# Refining a minibinder against a mannose-6-phosphate isomerase domain protein

The target was mannose-6-phosphate isomerase type II C-terminal domain-containing protein.

Target sequence: MTPFKRNIETFTVERPWGRFEQFTQNEVTTVKLHFIEPNKSLSLQYHNHRDELWHIVSGYPILTIGENKINAKPGDEFMIAKLEKHRIEAKDDVVQLLEISYDNNFDEEDIIRIEDKYGRA

Starting binder sequence: MRRLKLSPEDQARLEALSRRNPDVLIKIFPLQHPSDPDGPRIYFVLVTVPDPPLDVVLIAGPFYTVDEALEAAKEFVREVRRERRRR

A model of the two together, with the target as the first chain:
Amino acid sequence: MTPFKRNIETFTVERPWGRFEQFTQNEVTTVKLHFIEPNKSLSLQYHNHRDELWHIVSGYPILTIGENKINAKPGDEFMIAKLEKHRIEAKDDVVQLLEISYDNNFDEEDIIRIEDKYGRA
Amino acid sequence: MRRLKLSPEDQARLEALSRRNPDVLIKIFPLQHPSDPDGPRIYFVLVTVPDPPLDVVLIAGPFYTVDEALEAAKEFVREVRRERRRR
């Protein structure tokens, strides 16, 4: 048995902006691949207990991180600290975003939505 | 969480693999262990293939050595080649 076997089977969660596939949870990290539909965005949000690494796999999204608005491209990478507000918005292309979170006790409910175009805030 | 860099030696190994496989993108993420800032590094592997409308994305980890991460990358490349032969 390998020491690096993942602790969950990959699963998919649907959202108004698209979906994410989740590959690990609390195995040192939680790893998700988000698929964001054209002209859709995640909420402007922050988390109390986790940092995130974002890596743009495909697409040319607009990011908000803290007070900065950034035009991103495939290969770009960003660190997002606890309590730092963030959002990713797809333009005309589907966006695939890899998210790696460090949290020993990952909680999907650890989210504060500041702005949500889909009424979830 | 800390995003780290591969050593120059390990970066060269990754680049050699990438040069042999120019039709895929191969990335290794060396990260600092979240519960021990002086502890061992962990590594994730990402292999992507442009395949409109979406990239094919292969992800493996965590690994505690670069050797394991590179072996996972090589296996993903073999998988891509197998799938292409079936097309």

All structures and binding effects here were predicted by a model, so experiments might show something different.

## Trial 1: F29L

F29L left predicted affinity essentially unchanged, and the starting design remained the baseline. In the binder's first strand, Phe29 had rested against target Leu53, His55 and Leu98. Leucine only grazed this patch, though new contacts elsewhere may have compensated.

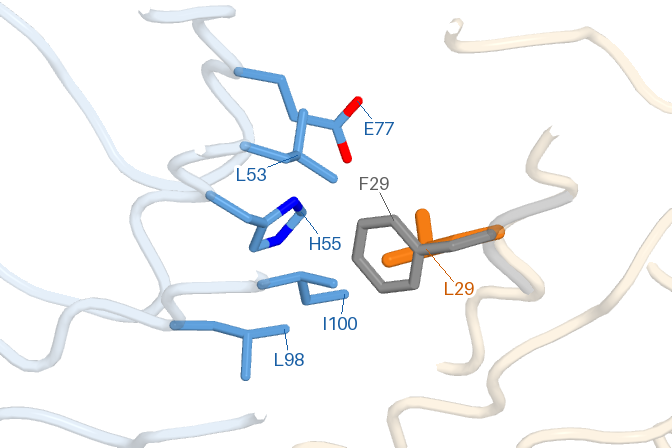
F29L with target Leu53, His55, Glu77, Leu98 and Ile100 (old side chain gray, new orange, target blue). Throughout, dashed lines are the polar contacts of just the one model drawn; the text goes by what most predictions agree on, which may be fewer bonds.

## Trial 2: F29N

With F29N, predicted affinity decreased sharply, and Phe29 stayed. No reliable bound arrangement emerged for comparing contacts. Since leucine was tolerated and polar asparagine was not, the position probably needed a hydrophobic side chain to cover the target's leucines.

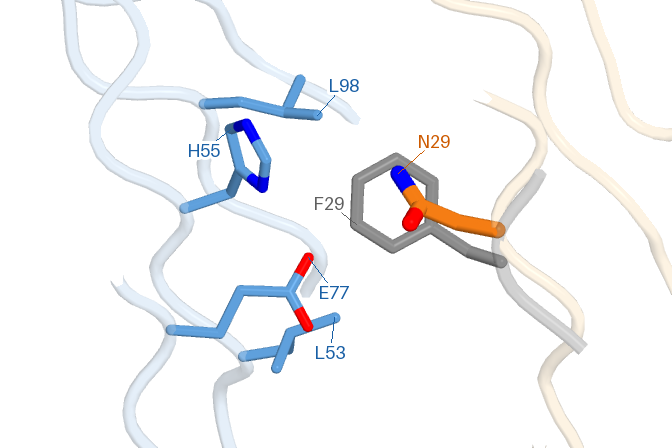
F29N with target Leu53, His55, Glu77 and Leu98.

## Trial 3: M1L

M1L outperformed the baseline in silico and was carried forward. The binder's N-terminal methionine had touched target Glu52, Leu53, Met79, Ile100 and Tyr102, with a backbone hydrogen bond to Asp51. Leucine kept only Met79, Ile100 and Tyr102, so its advantage may have come from fitting this hydrophobic cluster with less flexibility.

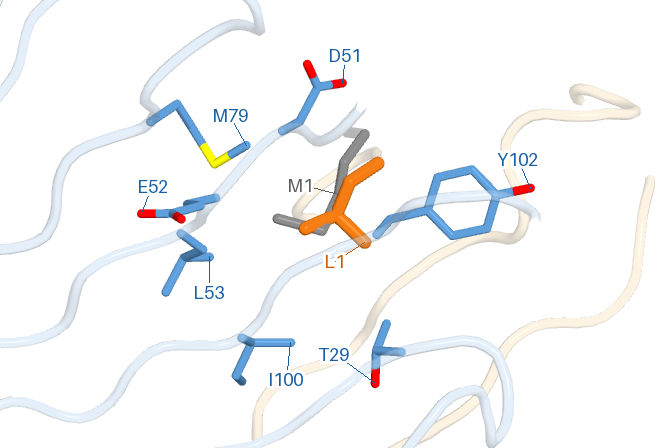
M1L near target Asp51, Glu52, Leu53, Met79, Ile100 and Tyr102.

## Trial 4: D55N

D55N made little difference to predicted affinity and was set aside. In the binder's third strand, asparagine preserved aspartate's backbone hydrogen bond to target Gln96 and added one to the backbone of target Val57, without evident benefit.

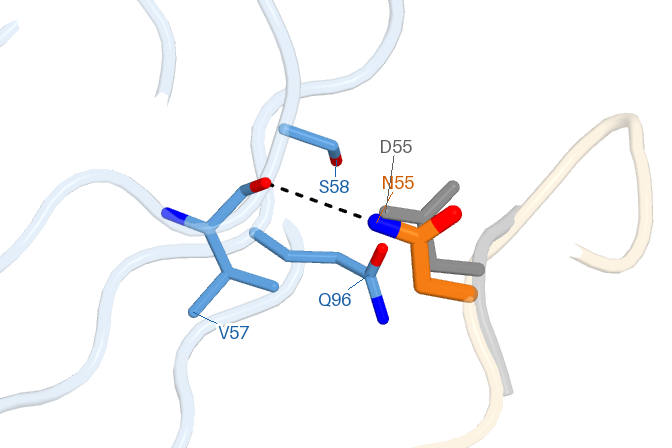
D55N beside target Val57, Ser58 and Gln96.

## Trial 5: F44H

Predicted affinity increased with F44H, which joined the baseline. Phe44, in the binder's second strand, had leaned on target Val31. Histidine instead hydrogen-bonded to target Thr29 and met Ile100, suggesting that a polar ring suited this partly polar spot. The binder also shifted, changing other contacts, so the bond may not have been the whole explanation.

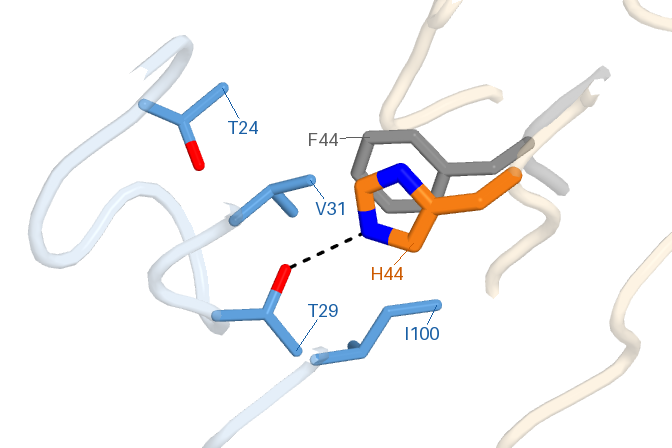
F44H among target Thr24, Thr29, Val31 and Ile100.

## Trial 6: H33F, T48L and E79W

Together, H33F, T48L and E79W underperformed in silico and were dropped. At binder loop position 33, phenylalanine lost histidine's hydrogen bond to target Tyr102 while spreading onto Thr29, Asp51 and Met79. Binder Leu48 met target Val57 more fully than threonine had, and helical Trp79 only brushed target Met1. The binder moved, and its Leu1 and Pro34 left target Tyr102. No single substitution could be blamed.

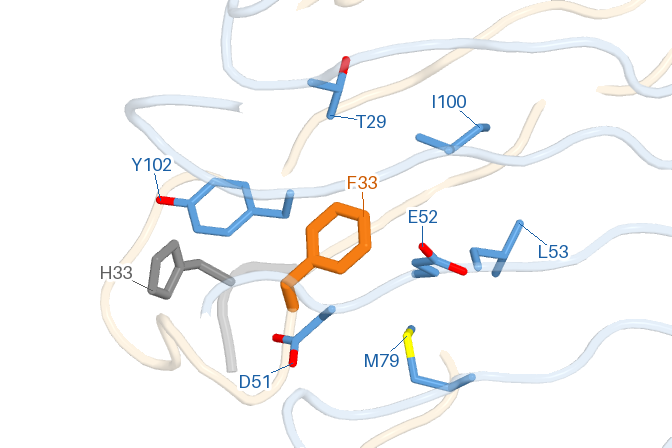
H33F near target Thr29, Asp51, Met79 and Tyr102, with the old binder overlaid on the new pose.

## Trial 7: T48L, L58E and F76W

Combining T48L, L58E and F76W left predicted affinity about level, so the baseline stood. Binder Glu58 formed a salt bridge with target Arg6, where leucine had only skimmed Phe4. In the binder's second helix, however, Trp76 gave up phenylalanine's contacts with target Met1 and Phe4. Binder position 48 stayed marginal against target Val57. Gains and losses may have cancelled.

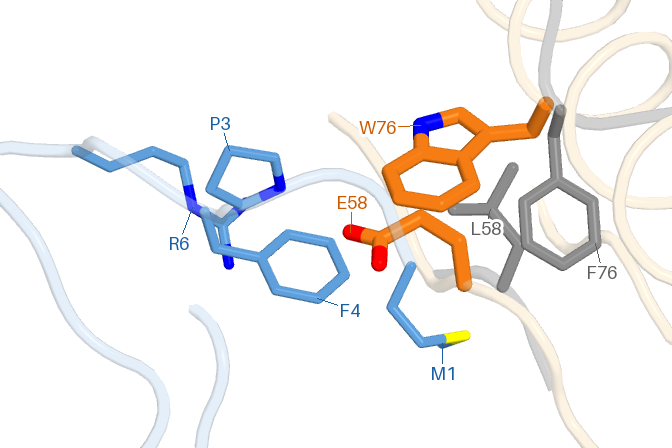
F76W and L58E with target Met1, Pro3, Phe4 and Arg6.

## Trial 8: F29V, L31F and E79D

The set F29V, L31F and E79D was expected to reduce affinity greatly and was discarded. Binder Phe29 had covered target Leu53, His55, Glu77, Leu98 and Ile100, a surface valine scarcely reached. Binder Phe31 engaged target Leu53, Met79 and Tyr102 more than leucine had, while Asp79 lost glutamate's faint contacts. Uncovering the hydrophobic patch was a plausible cause, though F29V was not tested alone.

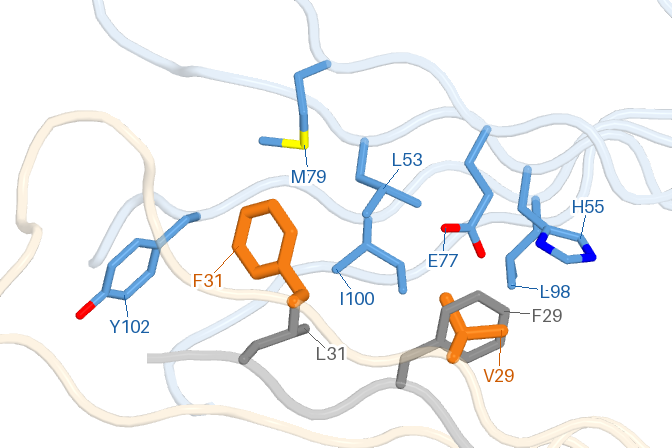
F29V and L31F with target Leu53, His55, Glu77, Met79, Leu98, Ile100 and Tyr102.

## Trial 9: S35D

S35D was expected neither to help nor to hurt, and was not kept. Neither serine nor aspartate made lasting target contact from this binder loop, which probably explained the indifference to charge.

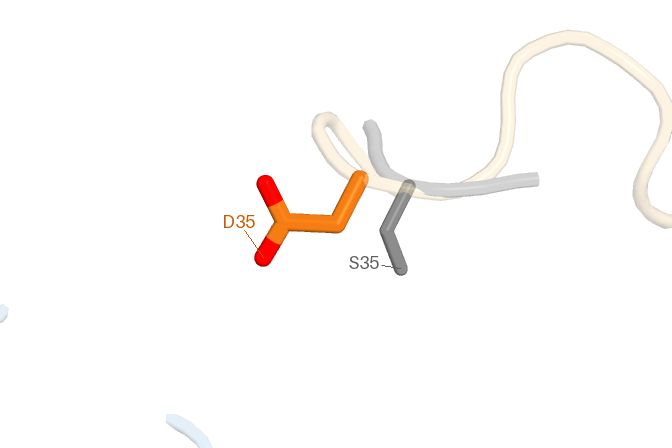
S35D, with no target residue close enough to draw.

## Trial 10: L31Y, V56L and F76Y

With L31Y, V56L and F76Y, predicted affinity was far lower, and none was retained. Binder Tyr31 traded leucine's light contacts with target Leu53 and Ile100 for Val28, Thr29 and Tyr102. Binder position 56 stayed off the interface, and Tyr76 lost target Met1 and Phe4. The binder also shifted and its His44 parted from target Thr29 and Ile100, which may have contributed.

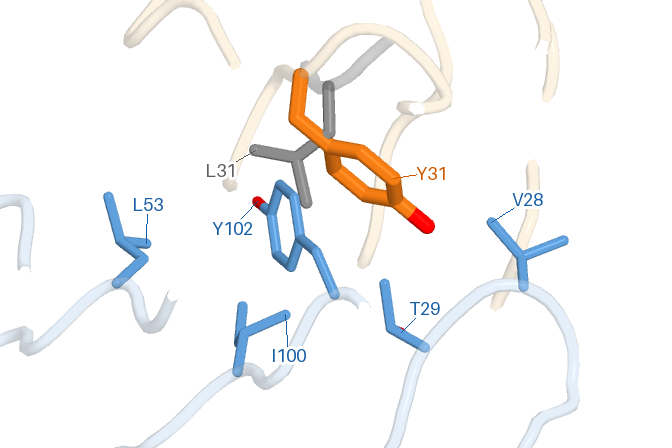
L31Y among target Val28, Thr29, Leu53, Ile100 and Tyr102.

## Trial 11: L25Y, H33S and D55N

L25Y, H33S and D55N were jointly expected to enhance affinity, and all entered the baseline. In the binder's first strand, Leu25 had made no lasting contact, whereas tyrosine lay against target His55 and hydrogen-bonded to it. Binder Ser33 preserved histidine's hydrogen bond to target Tyr102 with less bulk. Binder Asn55 replaced a now disengaged aspartate, bonding to target Val57 and Gln96. Because D55N had been neutral on an earlier baseline, Tyr25 was an appealing but unproven explanation.

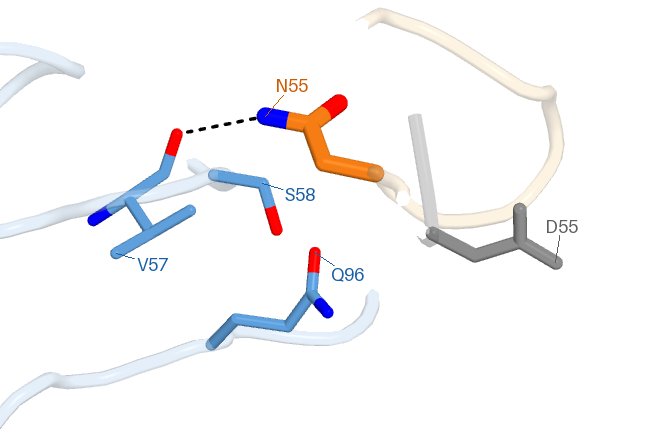
D55N with target Val57, Ser58 and Gln96.

## Trial 12: L1Y

L1Y decreased predicted affinity, so leucine stayed. Tyrosine retained the contacts with target Asp51, Met79 and Tyr102 and extended to Glu52, as methionine had. Its bulk may have disturbed the fit elsewhere: binder Ile59 lost its backbone hydrogen bond to target Arg6, although binder Lys27 gained a salt bridge with target Glu77.

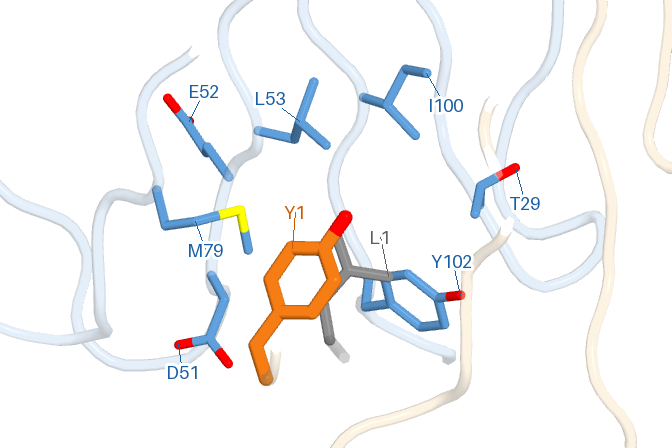
L1Y near target Asp51, Glu52, Met79 and Tyr102.

## Trial 13: N55S

Predicted affinity held steady with N55S, and the baseline kept asparagine. Serine maintained the backbone hydrogen bond to target Gln96 but released Val57, again suggesting that the Val57 bond added little.

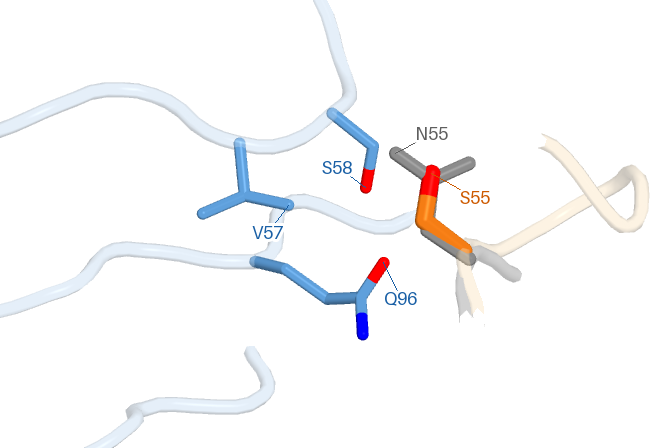
N55S beside target Val57, Ser58 and Gln96.

## Trial 14: A60I

A60I underperformed badly in silico and was rejected. Both residues touched target Phe4 from the binder's third strand, but binder Ile59 lost its bond to target Arg6, and Asn55 loosened against target Val57. The branched side chain may have crowded a space suited to alanine.

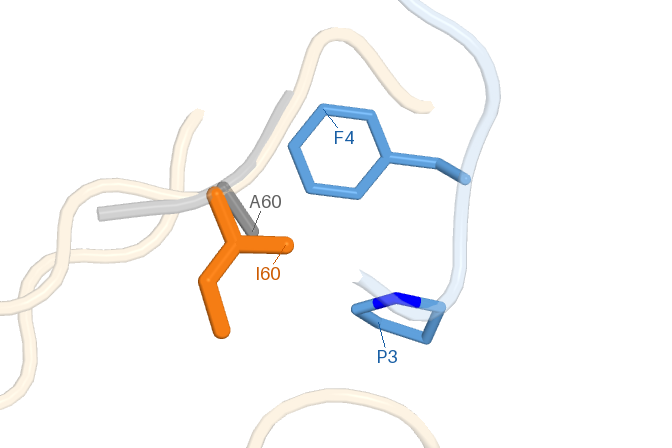
A60I against target Pro3 and Phe4.

## Trial 15: I59A

I59A was expected to hurt binding and was not adopted. Binder Ile59 had contacted target Phe23 and Leu98 and formed the backbone bond to Arg6. Alanine kept only Phe23, probably being too short to fill this hydrophobic site.

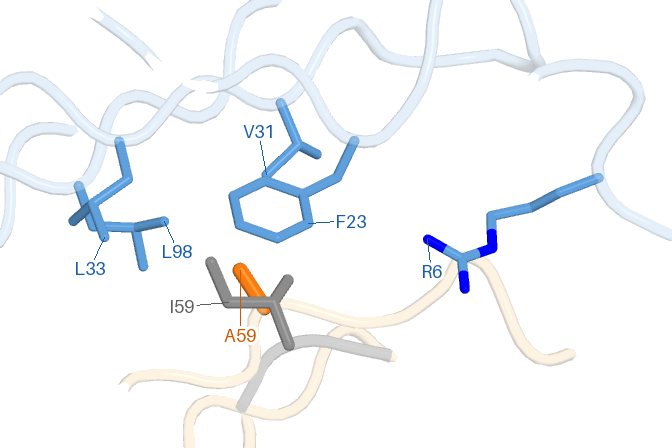
I59A among target Arg6, Phe23, Val31, Leu33 and Leu98.

## Trial 16: L54F

Predicted affinity was lower with L54F, leaving the baseline intact. In the binder's third strand, leucine had nestled among target Phe35, Val94 and Gln96, while phenylalanine met only Val94. Contacts with target Phe4 and Arg6 also disappeared, suggesting that the ring fitted poorly.

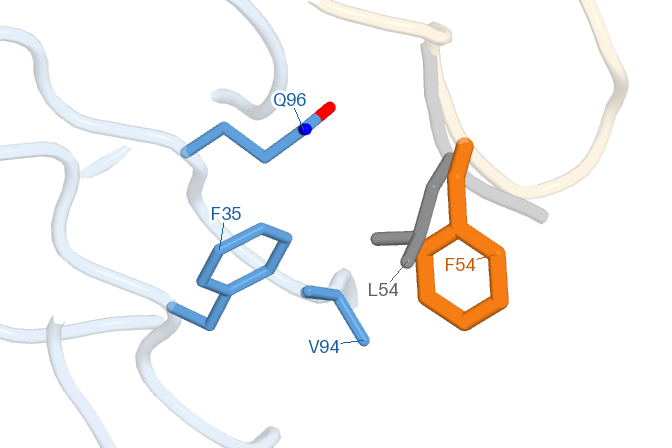
L54F with target Phe35, Val94 and Gln96.

## Trial 17: E79Q

E79Q performed much like the baseline in silico and was left out. Glutamate in the binder's second helix had no persistent target contact, and glutamine merely brushed target Met1 and Pro3, consistent with a peripheral position.

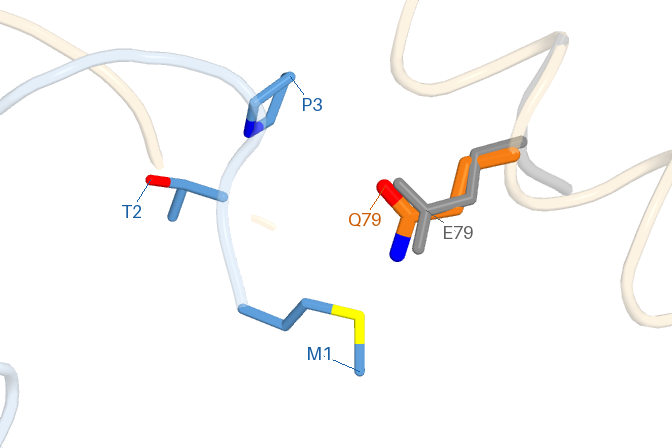
E79Q near target Met1, Thr2 and Pro3.

## Trial 18: L1V, S33D and N55R

With L1V, S33D and N55R, predicted affinity decreased steeply, and the baseline stood. Binder Val1 gained target Leu53 but lost the backbone bond to Asp51. Binder Asp33 held target Tyr102 through a backbone hydrogen bond in place of serine's bond. Binder Arg55 abandoned target Val57 and Gln96, and neighboring Leu54 lost target Phe35 and Val94. The individual effects could not be separated.

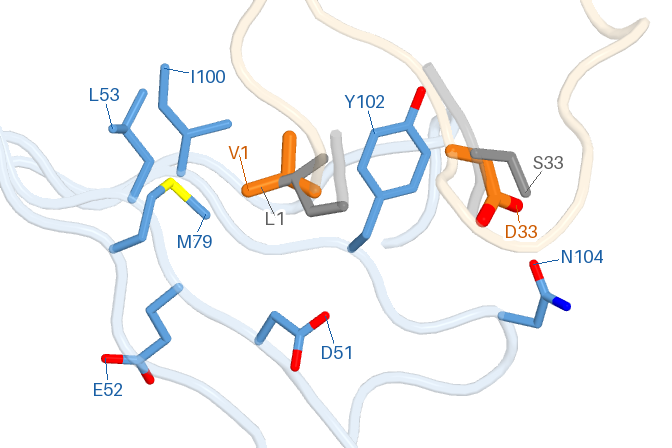
L1V and S33D near target Asp51, Leu53, Met79 and Tyr102.

## The final design

The best design came from trial 11 and carried M1L, L25Y, H33S, F44H and D55N. It far outperformed the start in silico, with a confidently modelled interface.

Final binder sequence: LRRLKLSPEDQARLEALSRRNPDVYIKIFPLQSPSDPDGPRIYHVLVTVPDPPLNVVLIAGPFYTVDEALEAAKEFVREVRRERRRR

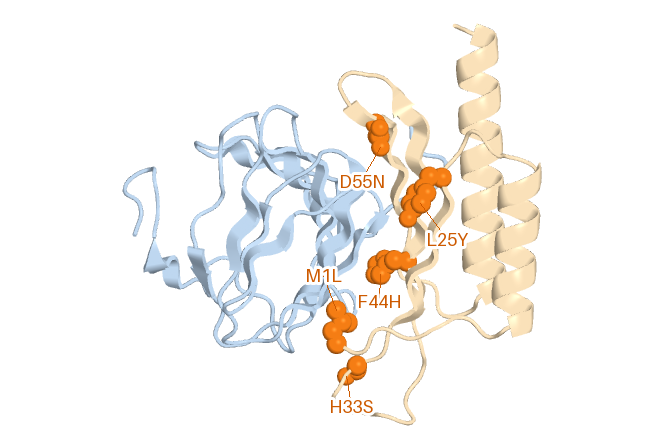
The final complex, with the target pale blue, the binder pale orange and the changed side chains as orange spheres.

## What the target wanted from a binder

The predictions favored closely fitted hydrophobic side chains on the binder: Phe29 (or leucine) over target Leu53 and Leu98, Leu1 beside target Met79 and Tyr102, Leu54 against target Phe35 and Val94, Ile59 at target Phe23 and Leu98, and small Ala60 against target Phe4.

They also favored hydrogen-bonding groups, most clearly binder His44 at target Thr29. Binder Tyr25 at target His55 and Ser33 at target Tyr102 were supported only in combination with Asn55. Binder positions 35, 55 and 79 tolerated the modest polar changes tried.

The predictions argued against a polar residue at binder position 29, aromatic rings at 1 or 54, added bulk at 60 and truncation at 59. Aromatic residues at 31 and arginine at 55 also warranted caution, though they appeared only alongside other substitutions.